# Mutants of a minibinder against ketohydroxyglutarate aldolase

The target is ketohydroxyglutarate aldolase from Leptolyngbyaceae, possibly a single domain of it.

Target sequence: MANLKVLVSVRDDYQERLPEVAQKLQTAGMQVDQWLVEIGVITGAIAAESISALSQIEGVADIELAEEYQLAPPESDLQ

Starting binder: ERMTFEELVELVKDGEADAEEVIEYWIHEILREFIGGDNLSPEQRAIFERIYDRLEPRFEKAIEKELAQQ

Predicted structure:
């Protein structure tokens, strides 16, 4: 359930349709932070288990993470 | 505060900066917000460099497009 910061690169042929791609990313669970329209990049955060769904969205060229994808340290101070 | 893409392009058009300088600035500012600020670990630096390499050609293409619209 940990959210990972993600950077999504959009294909060149979808760059004029960035809002459509961003909406699909949001529907898949991405919390969109920035739209870097000039370079076709969208940044935000998403649950780790949902990352693979982003790669399946039409118009997505690449997905990069701000850190190595791995299990987050437990937040085990909860009772 | 980060300068906008339009502000950086104007610096290049005015001869106040090279395209390479503004690309480096903008990518570093994006990655500072995305990965973190100073004192990157070796792992964080490797991630930084990978994303930098992916973004650089996109910024270069965008700046060339704006400059060609003279």

All structures and outcomes here are computed predictions, untested by experiment.

## Helices 2 and 3 against the target's strands

The short version for Phe34→Asp/Leu55→Met: likely worse binding. The binder's Phe34 lies against target Lys5, Val6, Leu7, Leu65 and Ala66, whereas Asp34 finds no stable partner and the binder shifts. Met55 still meets target Leu7, so exchanging the ring for a charge is the likelier cause.

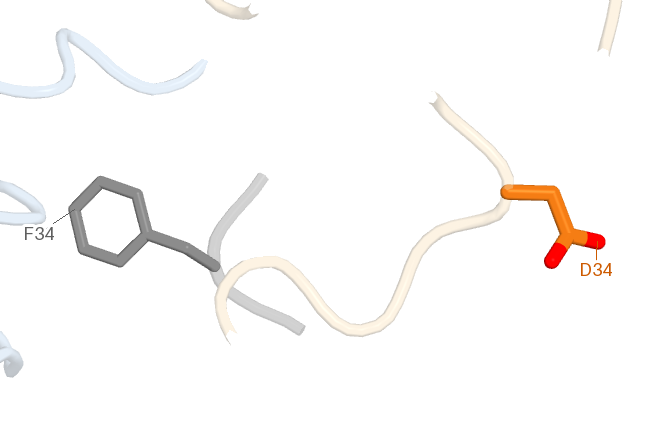
Phe34→Asp, with the old binder superposed on the new pose; close-ups show old side chains gray, new ones orange and target residues blue, though none is near enough here. Throughout, dashed lines are the polar contacts of just the one model drawn; the discussion ignores those that don't recur across predictions.

With Ile47→Thr/Phe59→Leu in place, the binder is predicted to match the working design, which is retained. Thr47 gives up isoleucine's contact with target Ala66 and Glu67, while Leu59 still covers target Ile39. New packing by the binder's Trp26 and Arg50 may compensate.

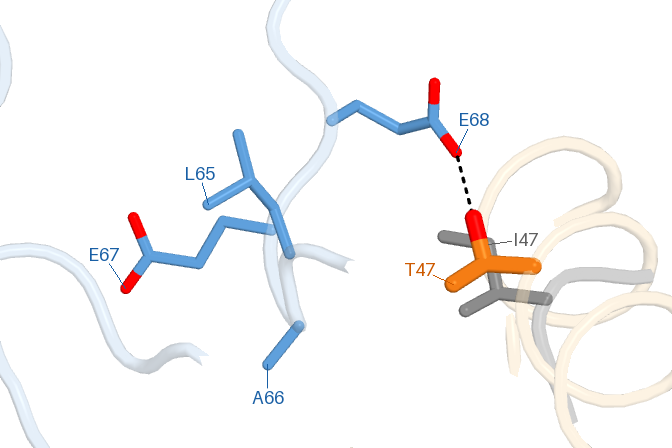
Ile47→Thr beside target Leu65, Ala66, Glu67 and Glu68.

## Helix 3 and the target's acidic residues

Arg50→Ile/Arg58→Leu/Lys61→Arg/Ala62→Ser merits a look because it sharply impairs predicted binding. No reliable pose emerges. The binder's Arg50 ordinarily pairs with target Glu64, and its Arg58 hydrogen-bonds to the backbone of target Val10 and Ile39. Aliphatic side chains can do neither, which may explain the loss.

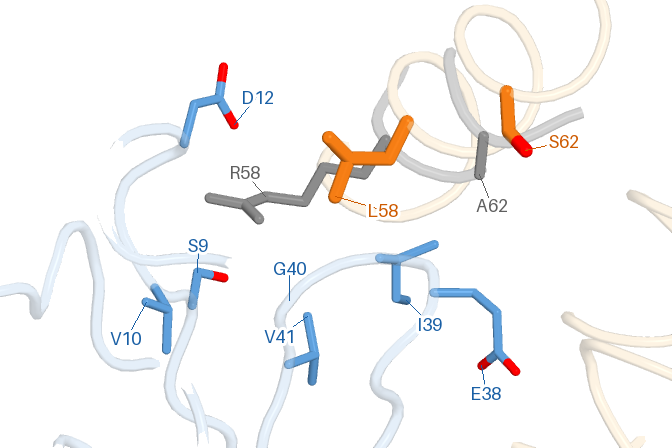
Arg58→Leu/Ala62→Ser, superposed on the earlier pose, near target Ser9, Val10, Glu38 and Ile39.

Once Arg54→Trp/Leu55→Arg is made, the modelled interaction is severely undermined, with no dependable placement of the binder. Tryptophan cannot reproduce Arg54's salt bridges to target Asp62 and Glu64, and Arg55 puts a charge where leucine met the target's nonpolar Leu7. Either could be responsible.

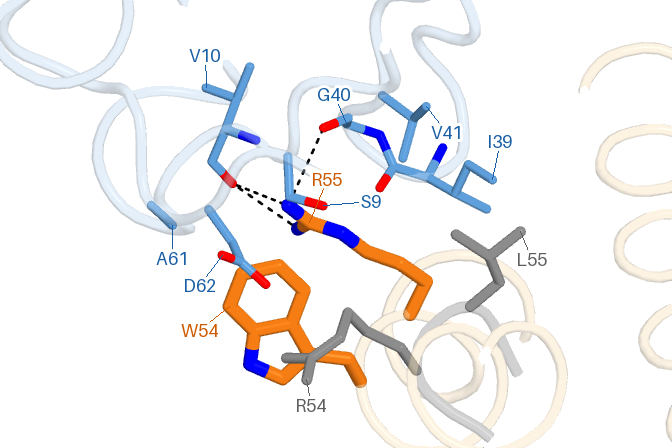
Arg54→Trp/Leu55→Arg near target Ser9, Val41 and Asp62.

For Glu33→Ala/Glu43→Met/Arg54→Ser/Arg58→Leu, the forecast is worse binding. Ala33 loses hydrogen bonds to target Lys5 and Gln34, Met43 leaves target Glu68, and Ser54 forms no salt bridges. Leu58 still touches target Ile39 but cannot bond to its backbone. The cost probably reflects these combined polar losses.

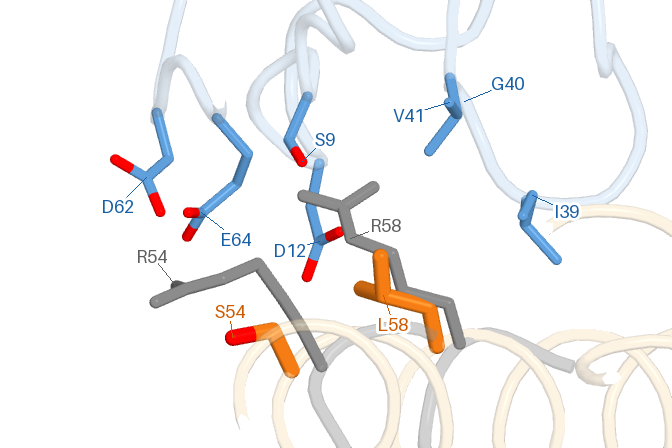
Arg54→Ser/Arg58→Leu near target Ile39, Asp62 and Glu64.

With Glu6→Gln/Glu43→Lys, predicted binding is level with the working design, which stays unchanged. Binder position 6 has no lasting target contact. Lys43 removes a like-charge pairing with target Glu68 but only grazes that residue, so relieved repulsion may be offset by lost packing.

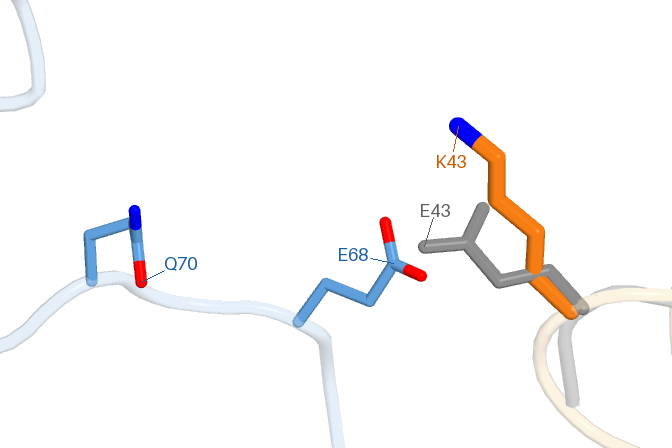
Glu43→Lys beside target Glu68 and Gln70.

## Contacts around target Ile39, Asp62 and Ala66

Trp26→Gln/Ile35→Leu/Arg54→Lys/Lys61→Arg is worth a look because it improves predicted binding, and it becomes the working design. Leu35 still rests on target Ala66, Lys54 keeps the bridges to target Asp62 and Glu64, and Arg61 keeps the one to target Asp12. Gln26 drops a marginal contact with target Glu38, while the binder's Arg50 gains packing against target Glu64. The interface chemistry is conserved, and no single mutation can be credited.

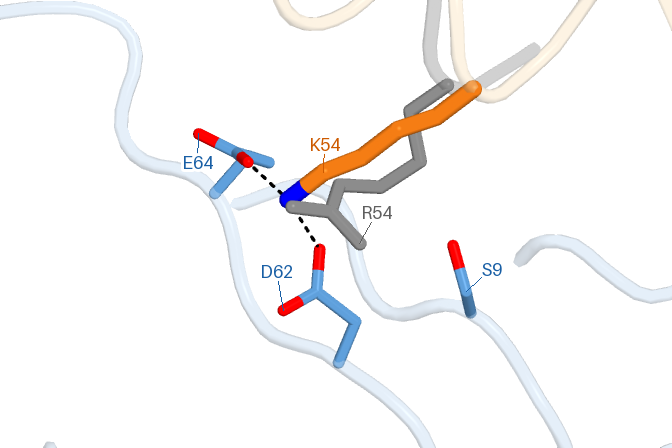
Arg54→Lys with target Ser9, Asp62 and Glu64.

Once Glu33→Leu/Phe34→Ser/Leu35→Tyr/Phe59→Pro is made, the predicted interaction is greatly weakened and no credible pose is found. Serine is too small to cover the target patch around Leu7 as the binder's Phe34 does. Proline, replacing a contact with target Ile39, may also distort helix 3.

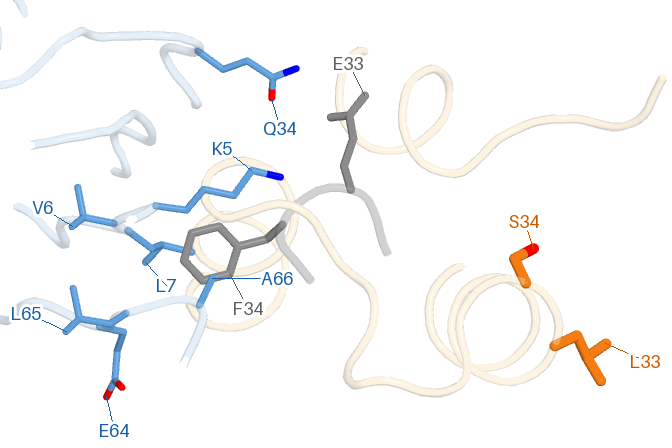
Glu33→Leu/Phe34→Ser, overlaid on the earlier pose, near target Lys5, Leu7, Gln34 and Leu65.

The short version for Phe5→Pro/Ile30→Val/Lys54→Arg/Arg58→Trp: likely far worse binding. Pro5 and Val30 retain their contacts with target Glu38 and Leu36, respectively. Trp58 spreads over the target but loses arginine's hydrogen bonds to the backbone of Val10, Ile39 and Gly40. The salt bridges at binder position 54 also vanish. Since arginine forms them in the starting design, a neighbour, perhaps the bulky Trp58, probably displaces it.

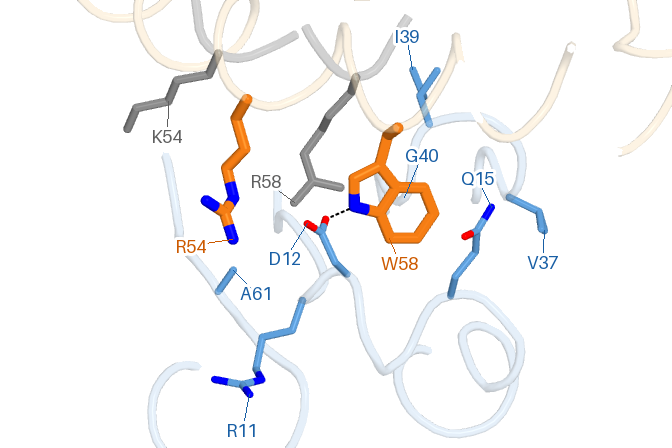
Lys54→Arg/Arg58→Trp near target Asp12, Ile39, Gly40 and Ala61.

With Glu1→Ser/Phe59→Tyr in place, the binder is predicted to outbind the working design and replaces it. Binder position 1 makes no stable target contact, and Tyr59 lies on target Ile39 as phenylalanine did. The contacts do not explain the gain.

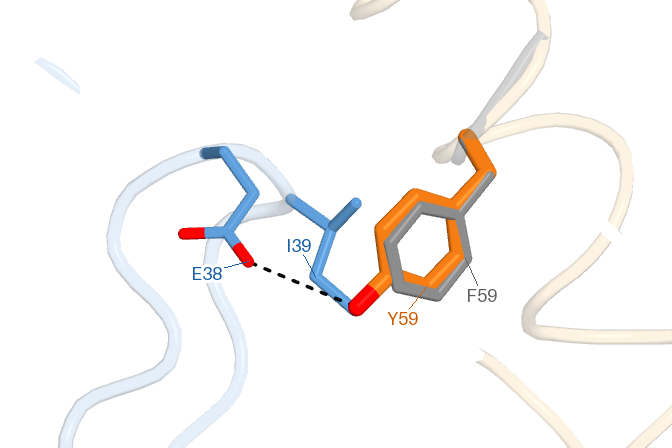
Phe59→Tyr beside target Glu38 and Ile39.

Glu10→Ala/Ala19→Leu deserves a look because it improves computed binding, and both mutations are carried forward. Neither position steadily touches the target. The binder's Arg2 regains a hydrogen bond to target Gln34, while its Ala62 loses contact with target Glu38. The benefit may be indirect, through helix stability or packing within the binder.

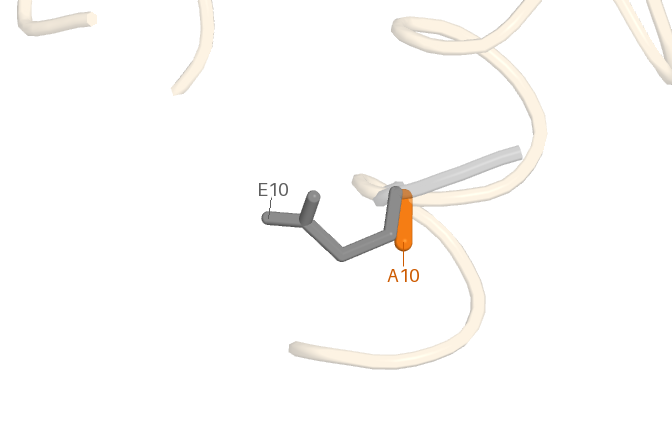
Glu10→Ala, with no target residue close enough to draw.

## Contacts around target Lys5, Leu7 and Glu68

Once Arg2→Leu/Glu43→Asp/Leu55→Glu/Arg61→Ala is made, the modelled interaction is much weaker. Leu2 loses the hydrogen bond to target Gln34, and Ala61 the salt bridge to target Asp12. The shorter Asp43 no longer reaches target Glu68, whose backbone Glu43 bonds to in the working design. Glu55 gains a hydrogen bond to target Ser9, but places a charge against target Val41 and apparently cannot compensate.

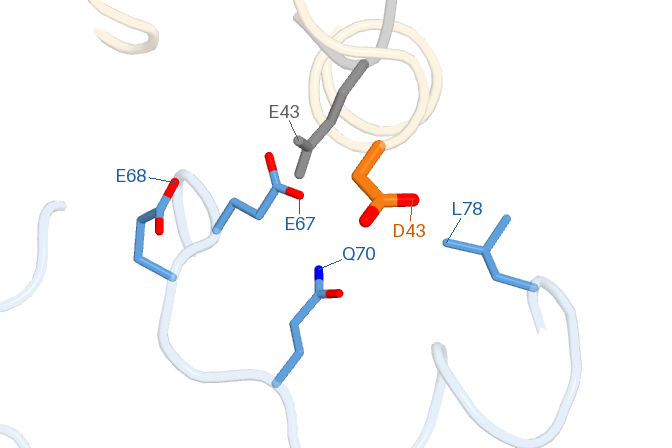
Glu43→Asp near target Glu67, Glu68 and Gln70.

For Ile30→Lys/Glu43→His/Ile47→Trp/Arg50→Lys, the forecast is much worse binding. Lys30 still meets target Leu36, and Lys50 still pairs with target Glu64. His43 leaves target Glu68, while Trp47 trades target Glu67 for packing on Leu65 and Ala66 and a bond to the Leu65 backbone. The binder's Arg2 and Glu33 lose their hydrogen bonds, suggesting that the added bulk or charge unseats helix 2.

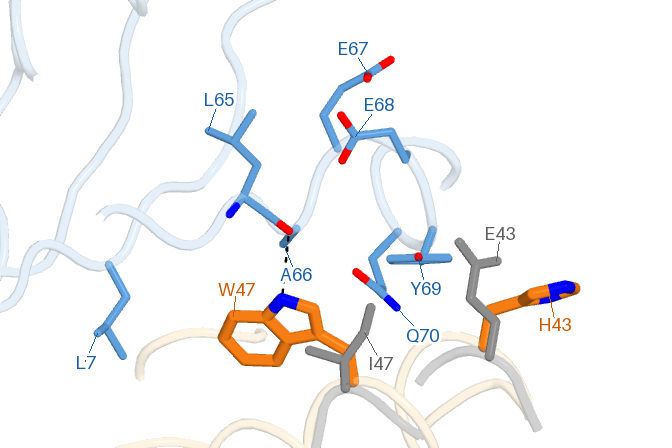
Glu43→His/Ile47→Trp along target Leu65 to Gln70.

With Asp38→Glu/Glu66→Ala, the binder is expected to match the working design, and the pair is not adopted. Neither binder position has a steady target partner before or after, consistent with the neutral result.

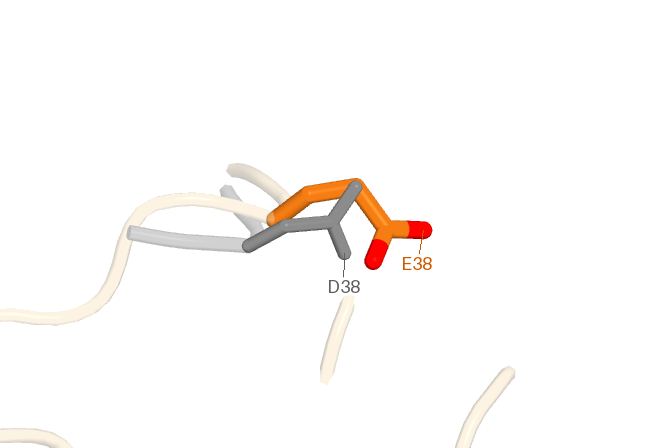
Asp38→Glu, with no target residue near enough to show.

Leu35→Phe/Leu55→Ala is worth a look because it impairs predicted binding. Phe35 keeps the contact with target Ala66. Ala55 touches target Ile39 but no longer brushes Leu7 or Val41. The binder's Glu33 and Glu43 lose hydrogen bonds to target Gln34 and Glu68, respectively, so the altered side-chain sizes may reseat the helices despite some new contacts.

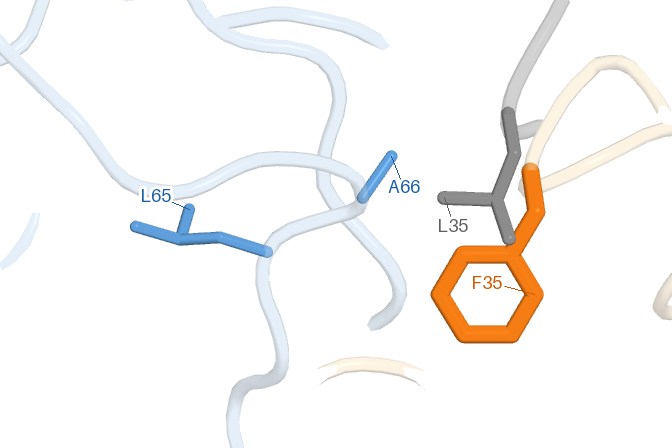
Leu35→Phe beside target Leu65 and Ala66.

Once Ile51→Phe/Tyr59→Gln is made, the computed interaction is strongly undermined. Phe51 adds target Leu7 to its Glu64 contact, and Gln59 stays on target Ile39. However, the binder's Phe34 leaves target Leu65, and its Glu33 loses its hydrogen bonds. The new ring may crowd Phe34, although a less hydrophobic position 59 could also contribute.

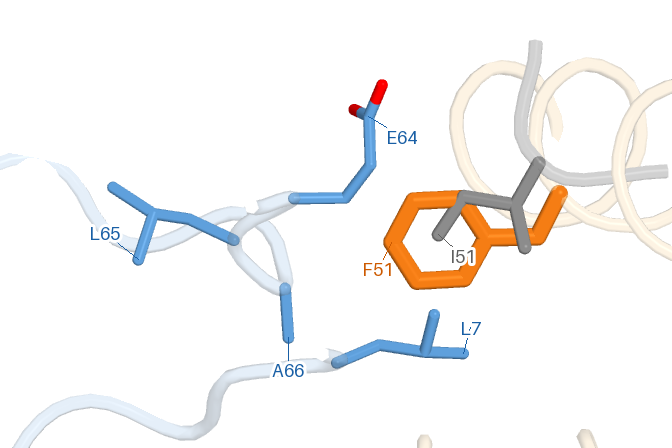
Ile51→Phe with target Leu7, Glu64, Leu65 and Ala66.

The short version for Ile30→Val/Phe34→Asp/Glu43→Arg/Arg61→Lys: likely far worse binding. Val30 stays on target Leu36, and Asp34 and Arg43 form salt bridges to target Lys5 and Glu68, respectively. Yet Phe34's broad nonpolar contact disappears, Lys61 scarcely reaches target Asp12, and the pose shifts. New charge pairs apparently cannot replace the aromatic packing.

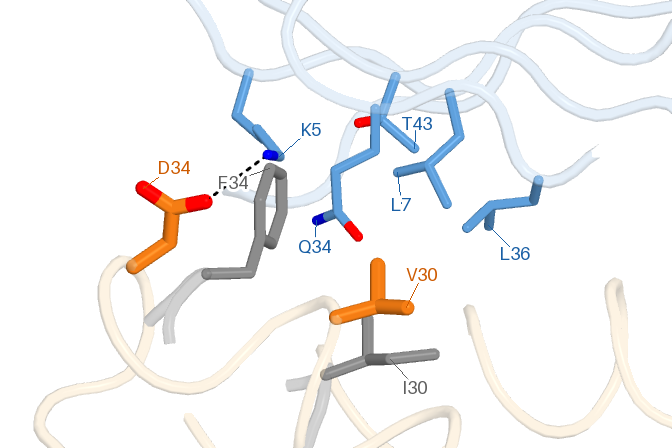
Ile30→Val/Phe34→Asp near target Lys5, Leu7 and Leu36, with the old binder superposed on the new pose.

## What the target asks of a binder

The best design carries Glu1→Ser/Glu10→Ala/Ala19→Leu/Trp26→Gln/Ile35→Leu/Arg54→Lys/Phe59→Tyr/Lys61→Arg. It is predicted to bind far better than the start, with a confidently modelled interface.

Final binder: SRMTFEELVALVKDGEADLEEVIEYQIHEILREFLGGDNLSPEQRAIFERIYDKLEPRYERAIEKELAQQ

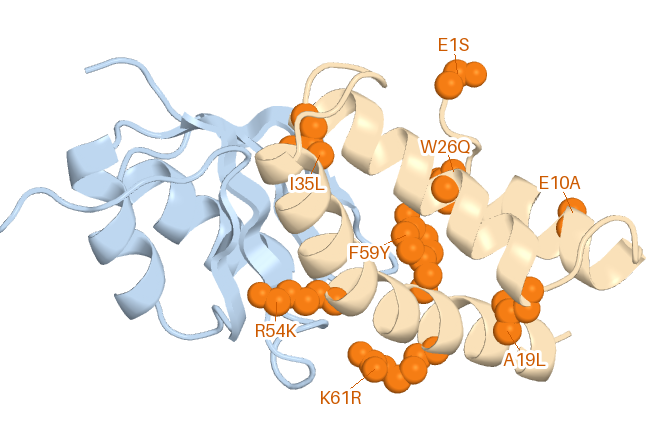
The final complex, with the target pale blue, the binder pale orange and side chains that differ from the start as orange spheres.

The predictions favor a nonpolar contact centred on binder Phe34, covering target Lys5 to Leu7, Leu65 and Ala66. Around it they favor medium-sized aliphatic side chains at binder positions 30, 35, 51 and 55, and tyrosine at 59 against target Ile39.

They also favor positive charges along helix 3: binder Arg50 and Lys54 for the target's Asp62 and Glu64, Arg61 for its Asp12, and Arg58 for the backbone of its Val10, Ile39 and Gly40. Binder Glu33 and Arg2 add hydrogen bonds around target Lys5 and Gln34.

Most mutations are tested only in combination, so individual assignments remain inferences. With that caveat, the predictions favor avoiding small or charged residues at binder position 34, uncharged replacements for the basic residues of helix 3, and larger rings at 47 or 51, even where these add contacts.